Target, limonene-1,2-epoxide hydrolase: MSDSKQQVLDFIEAWNRLDYDAIYAAMADDIFYHNIPMEPCVGIDAVRAFFEGSGMGSDGAEWIVHHIVAEGDTVLTERTDKFRINGQWIAIRVMGTFEMREGKIAKWRDYFDLAEFQNQMAAAMGAAAS

Starting minibinder: SEEEAEEMRKRARKFMRKRIRYLMKQARKMAGKESPEEVRKLLEKQARRIAQFFFGLSEELVEEFFRLFEEAQ

Predicted starting complex, target first:
């Protein structure tokens, strides 16, 4: 197994433990983090601010890797990322890409259906999506 | 029913206030490092990302979130 593939698997397991110290330690200071339907976060400080503000995964996380492949320092994943939010589990189907540099994540892009997530959020809060 | 709708809005506001509390903690961390203008600018950017991420399909929820966000500042 390539070092980059294992490093990404370790990163995903850090999310499953909600180990934010390990999550941030895996990221480059100049990381480019992009949930594709949204504006990117550039730099580790922006990533910290987003994760802290979102509280995502604070009650629990279960990120399931269905497929993972690597070509050099590029790692591609197919995942289901489950989050416990407001006492309820929701699940996002994700295709994610990671570009590694010197053992750290330099770029991370997640492709997913934002409406699928937002509909689950609306249901969890008892509000219909408009 | 209107009773169910009001209860749902109460749950949504509780969730929103929790997100806003995290944003205010971020602002306090930054206050010793950045000017008040830069803190507010970054905080508003983060609030927009949160609103888009969680509530982007519901104009009502987005409007309510920003109303609560402005009240907290």
């Amino acid at each position: 197994m390539s070092d980059s593939k294992q490093q990404v698997l370790d990163f995903i397991e850090a999310w499953n433990r909600l180990d934010y110290d390990a999550i941030y330690a895996a990221m480059a200071d100049d990381i480019f983090y992009h949930n594709i339907p949204m504006e990117p976060c550039v730099g580790i400080d922006a990533v910290r601010a987003f994760f802290e503000g979102s509280g995502m995964g604070s009650d629990g996380a279960e990120w399931i890797v269905h497929h993972i492949v690597a070509e050099g320092d590029t790692v591609l994943t197919e995942r289901t990322d489950k989050f416990r939010i407001n006492g309820q589990w929701i699940a996002i189907r994700v295709m994610g890409t990671f570009e590694m540099r010197e053992g750290k994540i330099a770029k991370w892009r997640d492709y997913f259906d934002l409406a699928e997530f937002q509909n689950q959020m609306a249901a969890a809060m008892g509000a219909a999506a408009s | 029913s209107e009773e169910e709708a009001e209860e749902m809005r109460k749950r949504a506001r509780k969730f929103m206030r929790k997100r806003i509390r995290y944003l205010m903690k971020q602002a306090r961390k930054m206050a010793g490092k950045e000017s008040p203008e830069e803190v507010r600018k970054l905080l508003e950017k983060q609030a927009r990302r949160i609103a888009q991420f969680f509530f982007g399909l519901s104009e009502e929820l987005v409007e309510e979130f920003f109303r609560l966000f402005e009240e907290a500042q």

Every structure and binding outcome here comes from computation, not from experiment.

## Mutant 1: position 53

Is p.Phe53Met harmful or helpful to the complex, compared with the starting binder, our first reference?

Prediction: Harmful. In the reference, Phe53 of the binder's second helix nestles among target Met38, Phe50, Met56 and Phe117, while its backbone hydrogen-bonds to target Gln118. The mutant cannot be placed reliably. Flexible methionine probably fills this hydrophobic site less well than a flat ring.

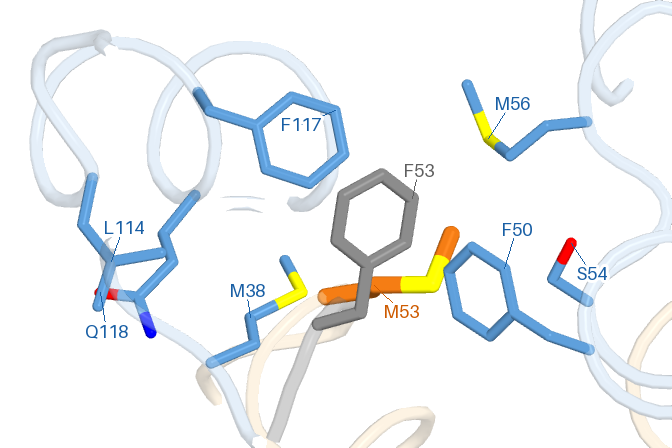
The p.Phe53Met site, with the old side chain gray, the new one orange, and target residues including Met38, Phe50, Met56 and Phe117 blue. These views use one predicted model apiece and draw its polar contacts as dashes; the text goes by what most predictions agree on, which may be fewer bonds.

## Mutant 2: position 55

Tighter or looser binding after p.Phe55Tyr?

Prediction: Neither, really. Phe55, in helix 2, rests against target Met125, whereas tyrosine only grazes target Gln118. The binder shifts: its Met8 and Arg11 engage target Met125, but its Phe53 leaves target Met38 and Phe50. Gains and losses may cancel, and Phe55 stays.

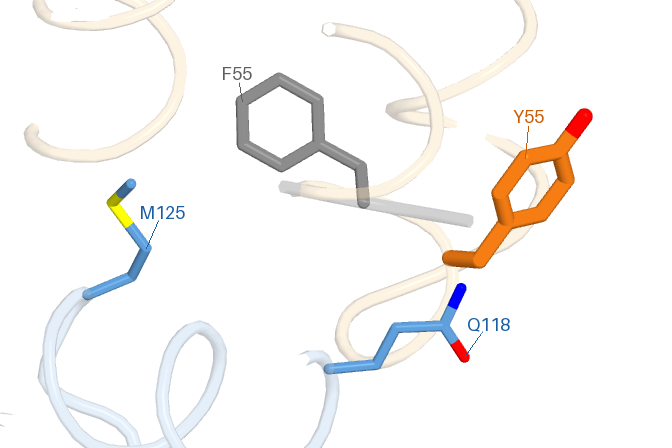
The p.Phe55Tyr site with target Gln118 and Met125.

## Mutant 3: position 11

Rank p.Arg11His against the reference: which binds the target more strongly?

Prediction: The reference. Arg11, in helix 1, only brushes target Met125 and Gly126, yet the histidine mutant has no dependable pose. Such faint contacts do not explain the decline.

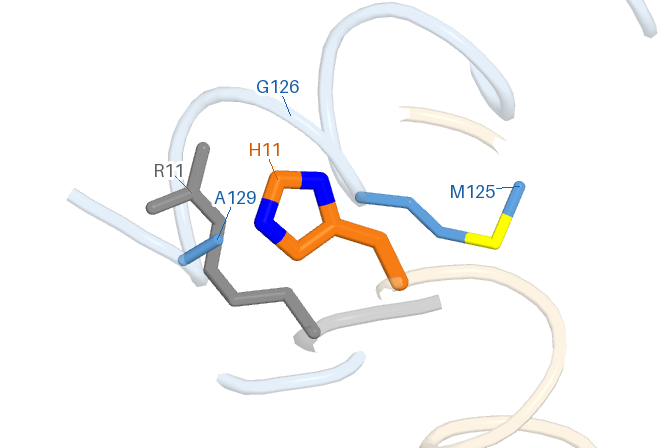
The p.Arg11His site with target Met125, Gly126 and Ala129.

## Mutant 4: positions 49 and 61

Are p.Arg49Lys and p.Leu61Met together harmful or helpful?

Prediction: Very harmful. Arg49, in helix 2, hydrogen-bonds to the backbone of target Pro40 and lies against target Cys41 and Phe50. Leu61, in helix 3, scarcely reaches target Met125. The mutant's placement is uncertain. Lysine keeps the charge but may miss the hydrogen bond; methionine could also disturb the binder's own packing.

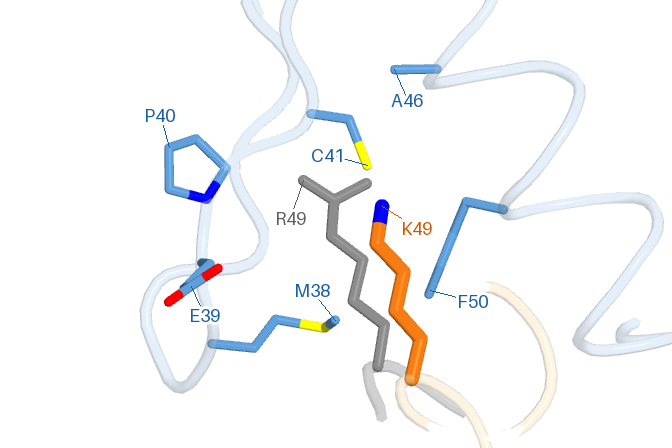
The p.Arg49Lys site with target residues including Pro40, Cys41 and Phe50.

## Mutant 5: positions 19 and 22

Tighter or looser binding after p.Arg19His with p.Tyr22Gln?

Prediction: Much looser. Along helix 1, Arg19 hydrogen-bonds to the backbone of target Ser54, and Tyr22 covers target Glu52 and Gly53. No trustworthy pose emerges for the mutant. Histidine has less reach and glutamine lacks a ring, so either could loosen this helix's hold.

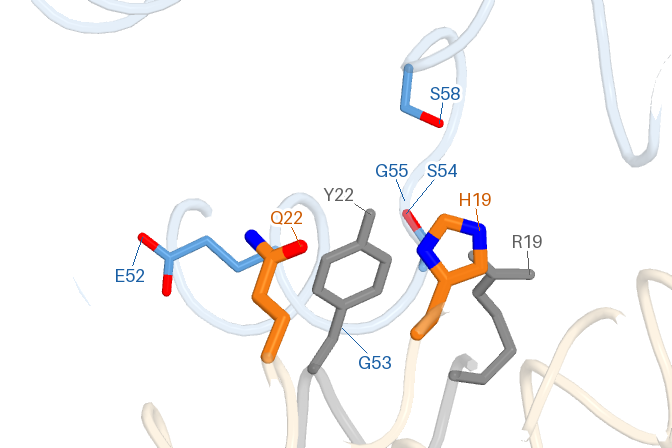
The p.Arg19His and p.Tyr22Gln sites, laid onto the reference pose, with target residues including Glu52, Gly53 and Ser54.

## Mutant 6: positions 49 and 52

Which binds more strongly, the reference or a mutant with p.Arg49Asn and p.Gln52Leu?

Prediction: The mutant, by a wide margin. Asn49 trades arginine's backbone partner, target Pro40, for target Glu39, and contacts target Met38 and Phe50. Leu52 retains the backbone hydrogen bond to target Gln118 and adds nonpolar contact with target Met38 and Leu114. Elsewhere, binder Leu23, Gln26 and Met30 gain contacts, while Phe15, Tyr22 and Phe55 lose some.

A short amide beside the target's loop and a leucine against its hydrophobic surface both seem suitable, though their contributions cannot be separated. This mutant becomes the reference.

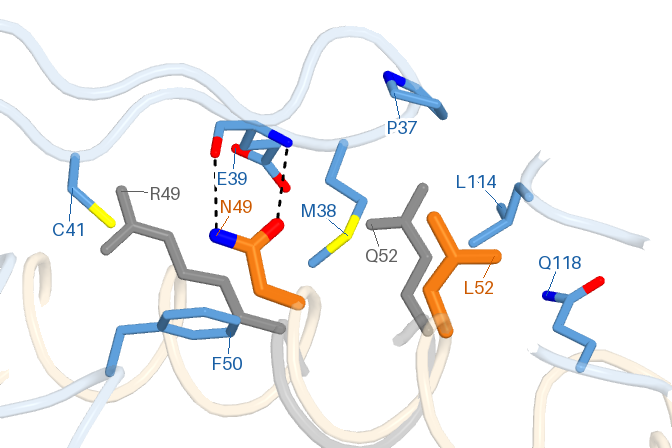
The p.Arg49Asn and p.Gln52Leu sites with target residues including Met38, Glu39, Phe50 and Leu114.

## Mutant 7: position 71

Does p.Glu71Asp harm or help the complex?

Prediction: It harms it greatly. Neither residue at this helix 3 position keeps steady contact with the target. Nevertheless, binder Leu52 loses target Leu114, and binder Phe53 loses target Phe50 and Phe112. Aspartate favors helices less than glutamate, so an indirect effect is possible, but the cause is unclear.

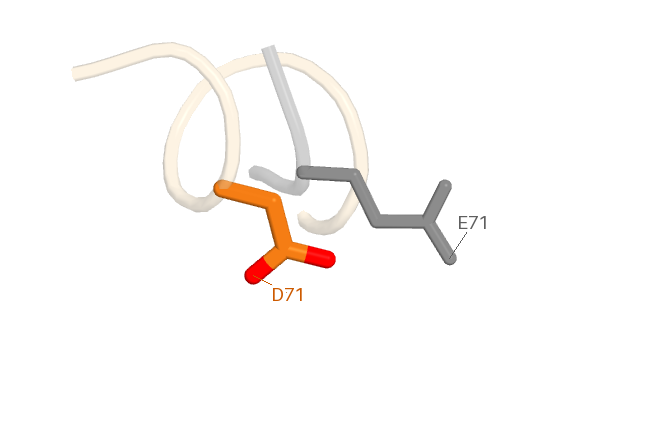
The p.Glu71Asp site, with the old binder laid onto the new pose and no target residue close enough to draw.

## Mutant 8: positions 42 and 57

Is binding tighter or looser with p.Leu42Ile and p.Leu57Ile?

Prediction: About the same. In helix 2, Ile42 keeps leucine's contact with target Ala46 but drops target Asp45. In the loop after that helix, Ile57 only skims target Gln118 and Asn119, where leucine sat snugly. These contacts seem to tolerate some reshaping. Neither substitution is kept.

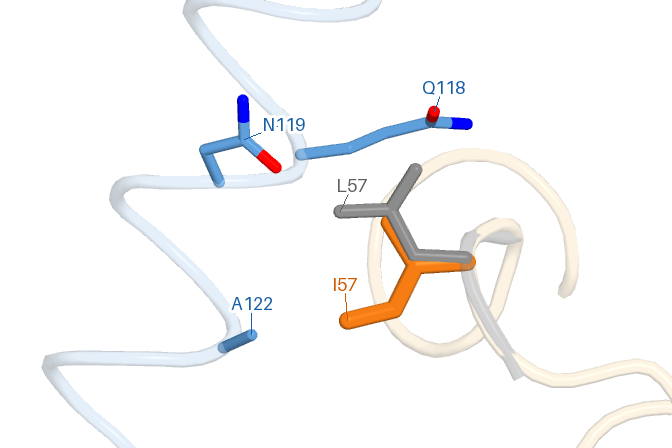
The p.Leu57Ile site with target Gln118, Asn119 and Ala122.

## Mutant 9: positions 12 and 15

Rank p.Ala12Val with p.Phe15Ala against the reference: which binds more strongly?

Prediction: The reference, by far. Phe15, in helix 1, spans target Ile85, Asn86 and Met125; alanine hardly reaches even Met125. Val12 loses the faint contact Ala12 had with that same methionine. Removing the ring is the likelier cause, although valine, a poorer helix former, may contribute.

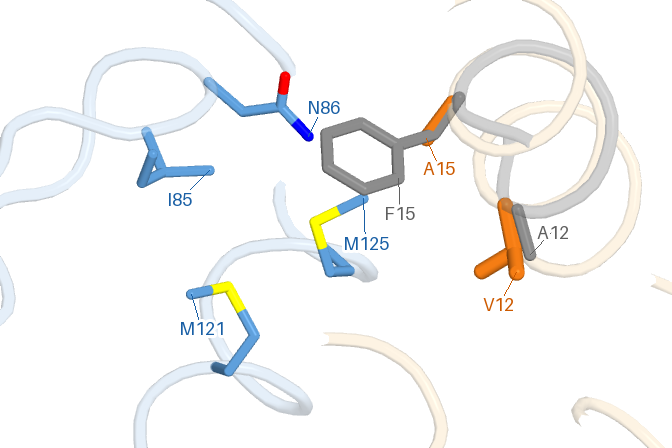
The p.Ala12Val and p.Phe15Ala sites with target Ile85, Asn86, Met121 and Met125.

## Mutant 10: positions 19 and 42

Is the pairing of p.Arg19His and p.Leu42Phe harmful or helpful?

Prediction: Very harmful. The reference has Arg19 bonded to the backbone of target Ser54 and Leu42 against target Asp45 and Ala46; the mutant has no reliable pose. His19 also appears in mutant 5, which casts suspicion on it, but a bulky Phe42 could crowd the target too.

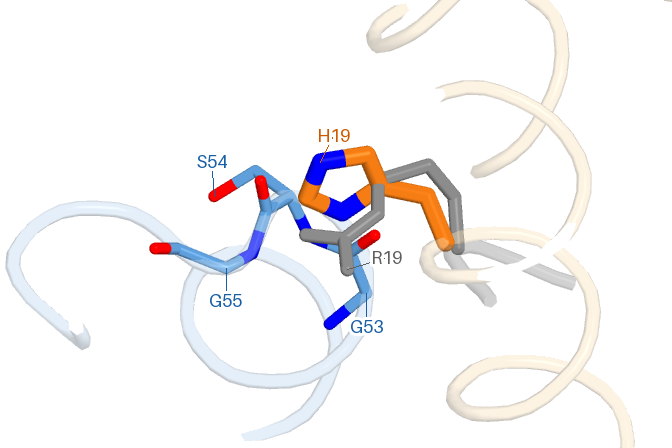
The p.Arg19His site with target Gly53, Ser54 and Gly55.

## Mutant 11: positions 15 and 57

Tighter or looser binding after p.Phe15Leu with p.Leu57Ile?

Prediction: Much looser. Leu15 still meets target Met125 but misses target Ile85 and Asn86, and Ile57 again sits lightly by target Gln118 and Asn119. Since Ile57 is tolerated in mutant 8, position 15 is the likelier source. Hydrophobicity alone seems insufficient there without the ring's reach.

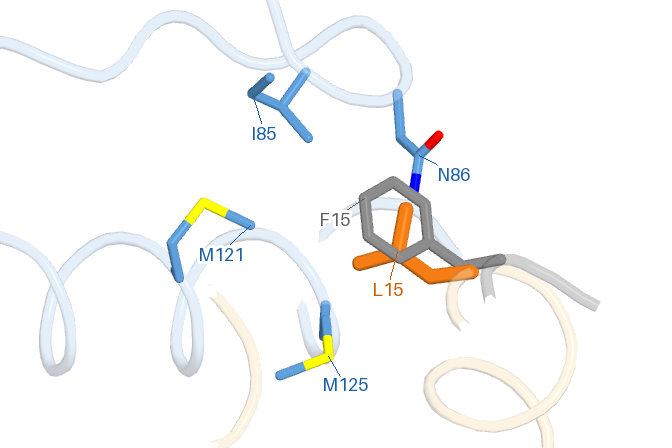
The p.Phe15Leu site with target Ile85, Asn86, Met121 and Met125.

## Mutant 12: position 34

Which binds more strongly, p.Glu34Tyr or the reference?

Prediction: The mutant appears stronger. Glu34, in the loop between helices 1 and 2, holds a negative charge near the equally negative target Asp45. Tyrosine instead lies against that aspartate and hydrogen-bonds to it. Replacing repulsion with attraction plausibly outweighs the contacts lost between binder Leu42 and target Asp45, and binder Phe53 and target Leu114. This mutant becomes the reference.

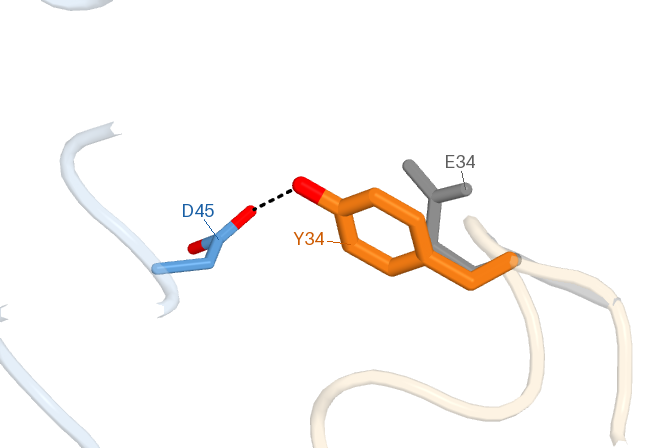
The p.Glu34Tyr site with target Asp45.

## Mutant 13: position 49

Is p.Asn49Met harmful or helpful to the complex?

Prediction: Harmful. Methionine keeps contact with target Met38, Glu39 and Phe50 and adds Cys41, but its side chain cannot donate asparagine's hydrogen bond to the Glu39 backbone. Other hydrogen bonds form and break elsewhere. The result suggests that a well-placed donor matters more here than extra nonpolar surface.

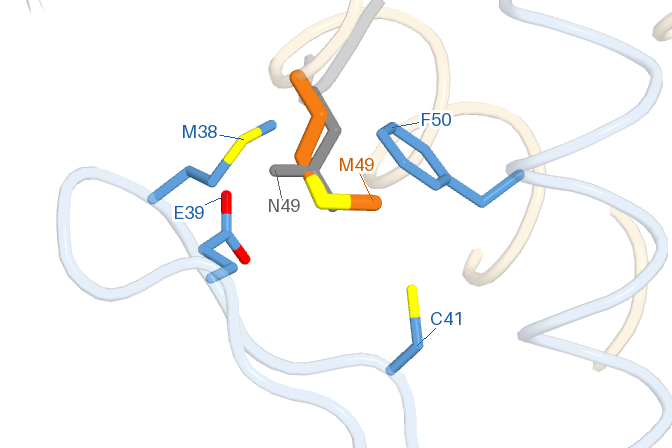
The p.Asn49Met site with target Met38, Glu39, Cys41 and Phe50.

## Mutant 14: position 48

Tighter or looser binding after p.Arg48His?

Prediction: Neither, really. Arg48, in helix 2, forms a salt bridge with target Glu39, which histidine only grazes. Binder Phe15, Phe53 and Phe54 gain hydrophobic contacts. Either these compensate or the bridge contributes little, as is common near solvent. Arg48 stays.

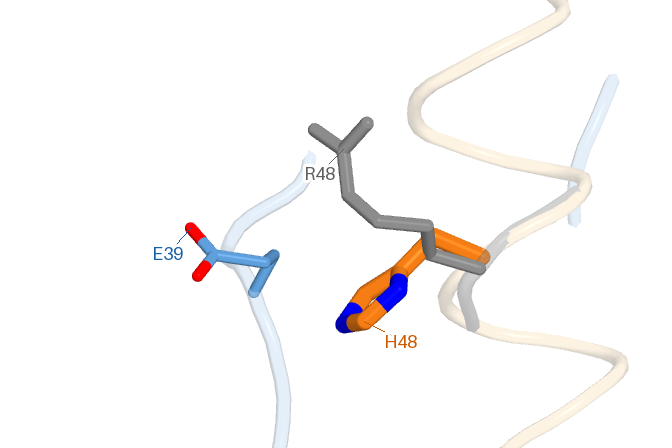
The p.Arg48His site with target Glu39.

## Mutant 15: position 11

Rank p.Arg11Ala against the reference: which binds more strongly?

Prediction: Neither; they look equivalent. In the current reference, Arg11 touches target Ala129 and hydrogen-bonds to its backbone. Alanine keeps the touch without the bond, which therefore seems dispensable. The reference is unchanged.

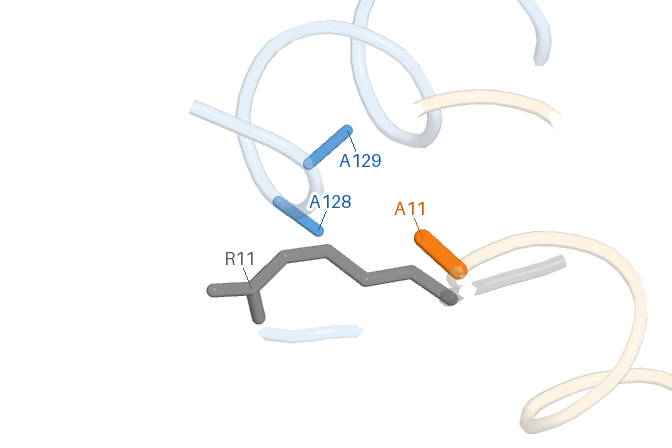
The p.Arg11Ala site with target Ala128 and Ala129.

## Mutant 16: position 11

Does p.Arg11Met harm or help the complex?

Prediction: Neither; it is roughly neutral. Methionine gives up the hydrogen bond and lies along target Ala128 and Ala129. These small side chains near the target chain's end probably offer little surface to bury. Arg11 stays.

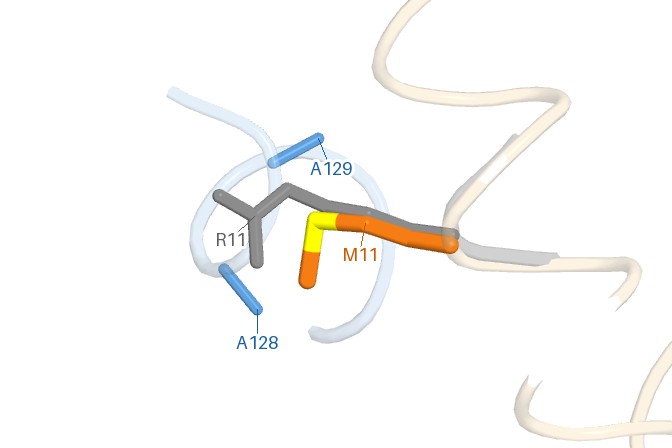
The p.Arg11Met site with target Ala128 and Ala129.

## Mutant 17: position 48

Is binding tighter or looser with p.Arg48Tyr?

Prediction: About the same. Tyrosine leans on target Glu39 in place of the salt bridge, and binder Phe53 regains target Leu114. As with histidine, positive charge appears optional here. The substitution is not kept.

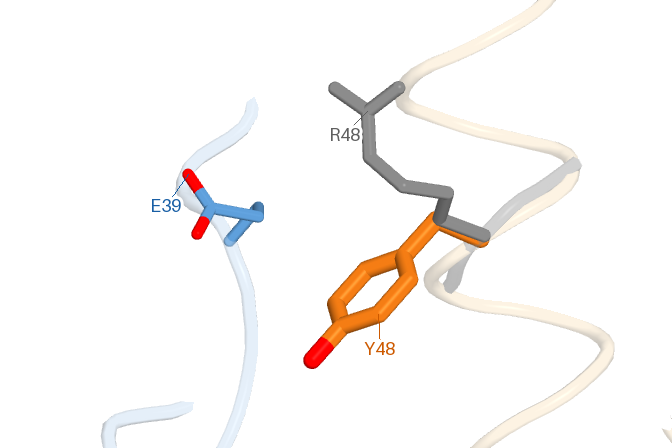
The p.Arg48Tyr site with target Glu39.

## Mutant 18: positions 19 and 48

Which binds more strongly, the reference or a mutant with p.Arg19Lys and p.Arg48Leu?

Prediction: The reference. Arg19 hydrogen-bonds to the backbones of target Gly53 and Ser54, whereas lysine keeps only Ser54. Leu48 touches target Glu39 without a salt bridge. Because position 48 tolerates other replacements, losing arginine's forked hydrogen-bonding tip at 19 is the likelier cause, though this is not tested alone.

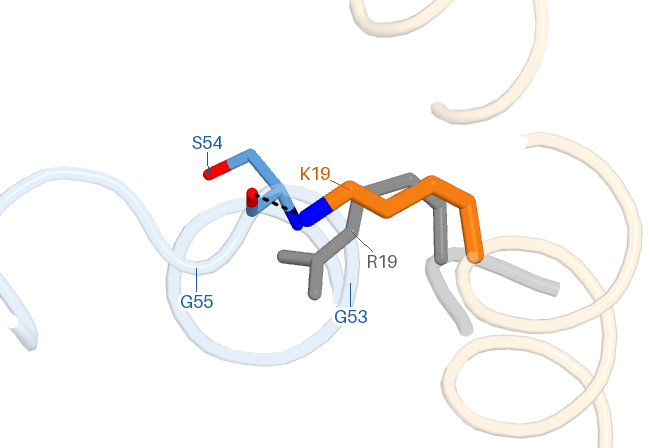
The p.Arg19Lys site with target Gly53, Ser54 and Gly55.

## Mutant 19: positions 11 and 45

Are p.Arg11Phe and p.Lys45Trp together harmful or helpful?

Prediction: Very harmful. Phe11 loses the hydrogen bond but spreads across target Asn86, Met125, Ala128 and Ala129. Trp45, in helix 2, contacts target Glu39 as lysine did, without the complementary charge. That lost charge or the added bulk may matter, but the contacts do not explain so large a decline.

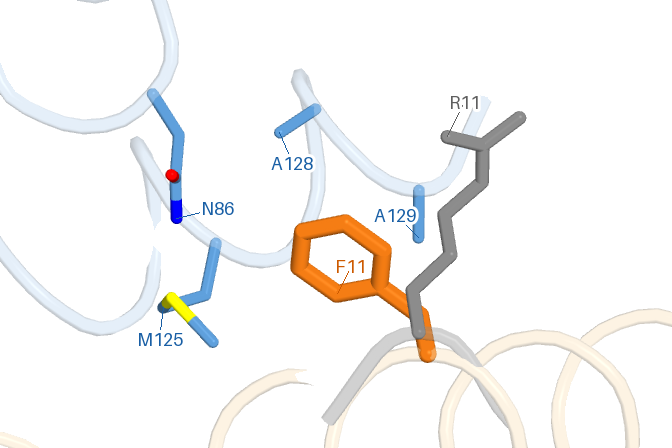
The p.Arg11Phe site with target Asn86, Met125, Ala128 and Ala129.

## What this target wants

Mutant 12 is the best design overall, carrying p.Glu34Tyr, p.Arg49Asn and p.Gln52Leu. Its modelled interface is confident, and it is predicted to bind far better than the start.

Final sequence: SEEEAEEMRKRARKFMRKRIRYLMKQARKMAGKYSPEEVRKLLEKQARNIALFFFGLSEELVEEFFRLFEEAQ

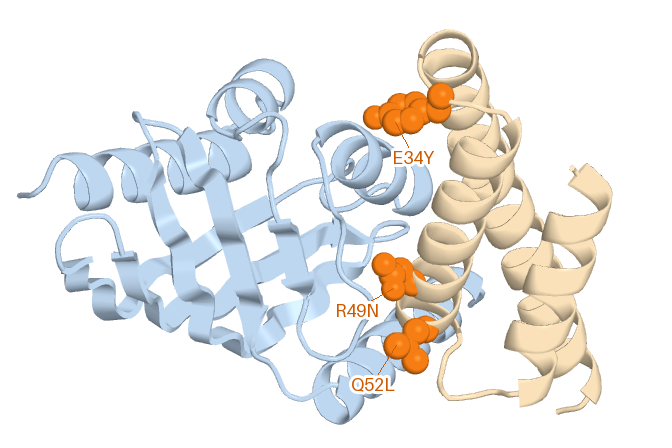
The final complex, with the target pale blue, the binder pale orange and the side chains that differ from the start as orange spheres.

The predictions favor a hydrophobic center on helix 2: aromatic Phe53 against target Met38, Met56, Phe117 and Met121, flanked by binder Leu52 and Phe54. On helix 1, they favor a large ring at 15 beside target Asn86 and Met125.

Around these, they favor well-placed hydrogen-bond donors: Arg19 for the backbone of target Gly53 and Ser54, Asn49 for the backbone of target Glu39, and Tyr34 in place of an acid beside target Asp45. The evidence for binder positions 15, 19 and 52 comes only from paired substitutions.

Binder position 48 accepts histidine or tyrosine, and 11 accepts alanine or methionine, without predicted gain. The predictions argue against shrinking residues 15 or 19, methionine at 49 or 53, histidine at 11 in the starting binder, and Phe11 combined with Trp45. They also disfavor aspartate at 71, a reminder that even a conservative change away from the interface can be costly.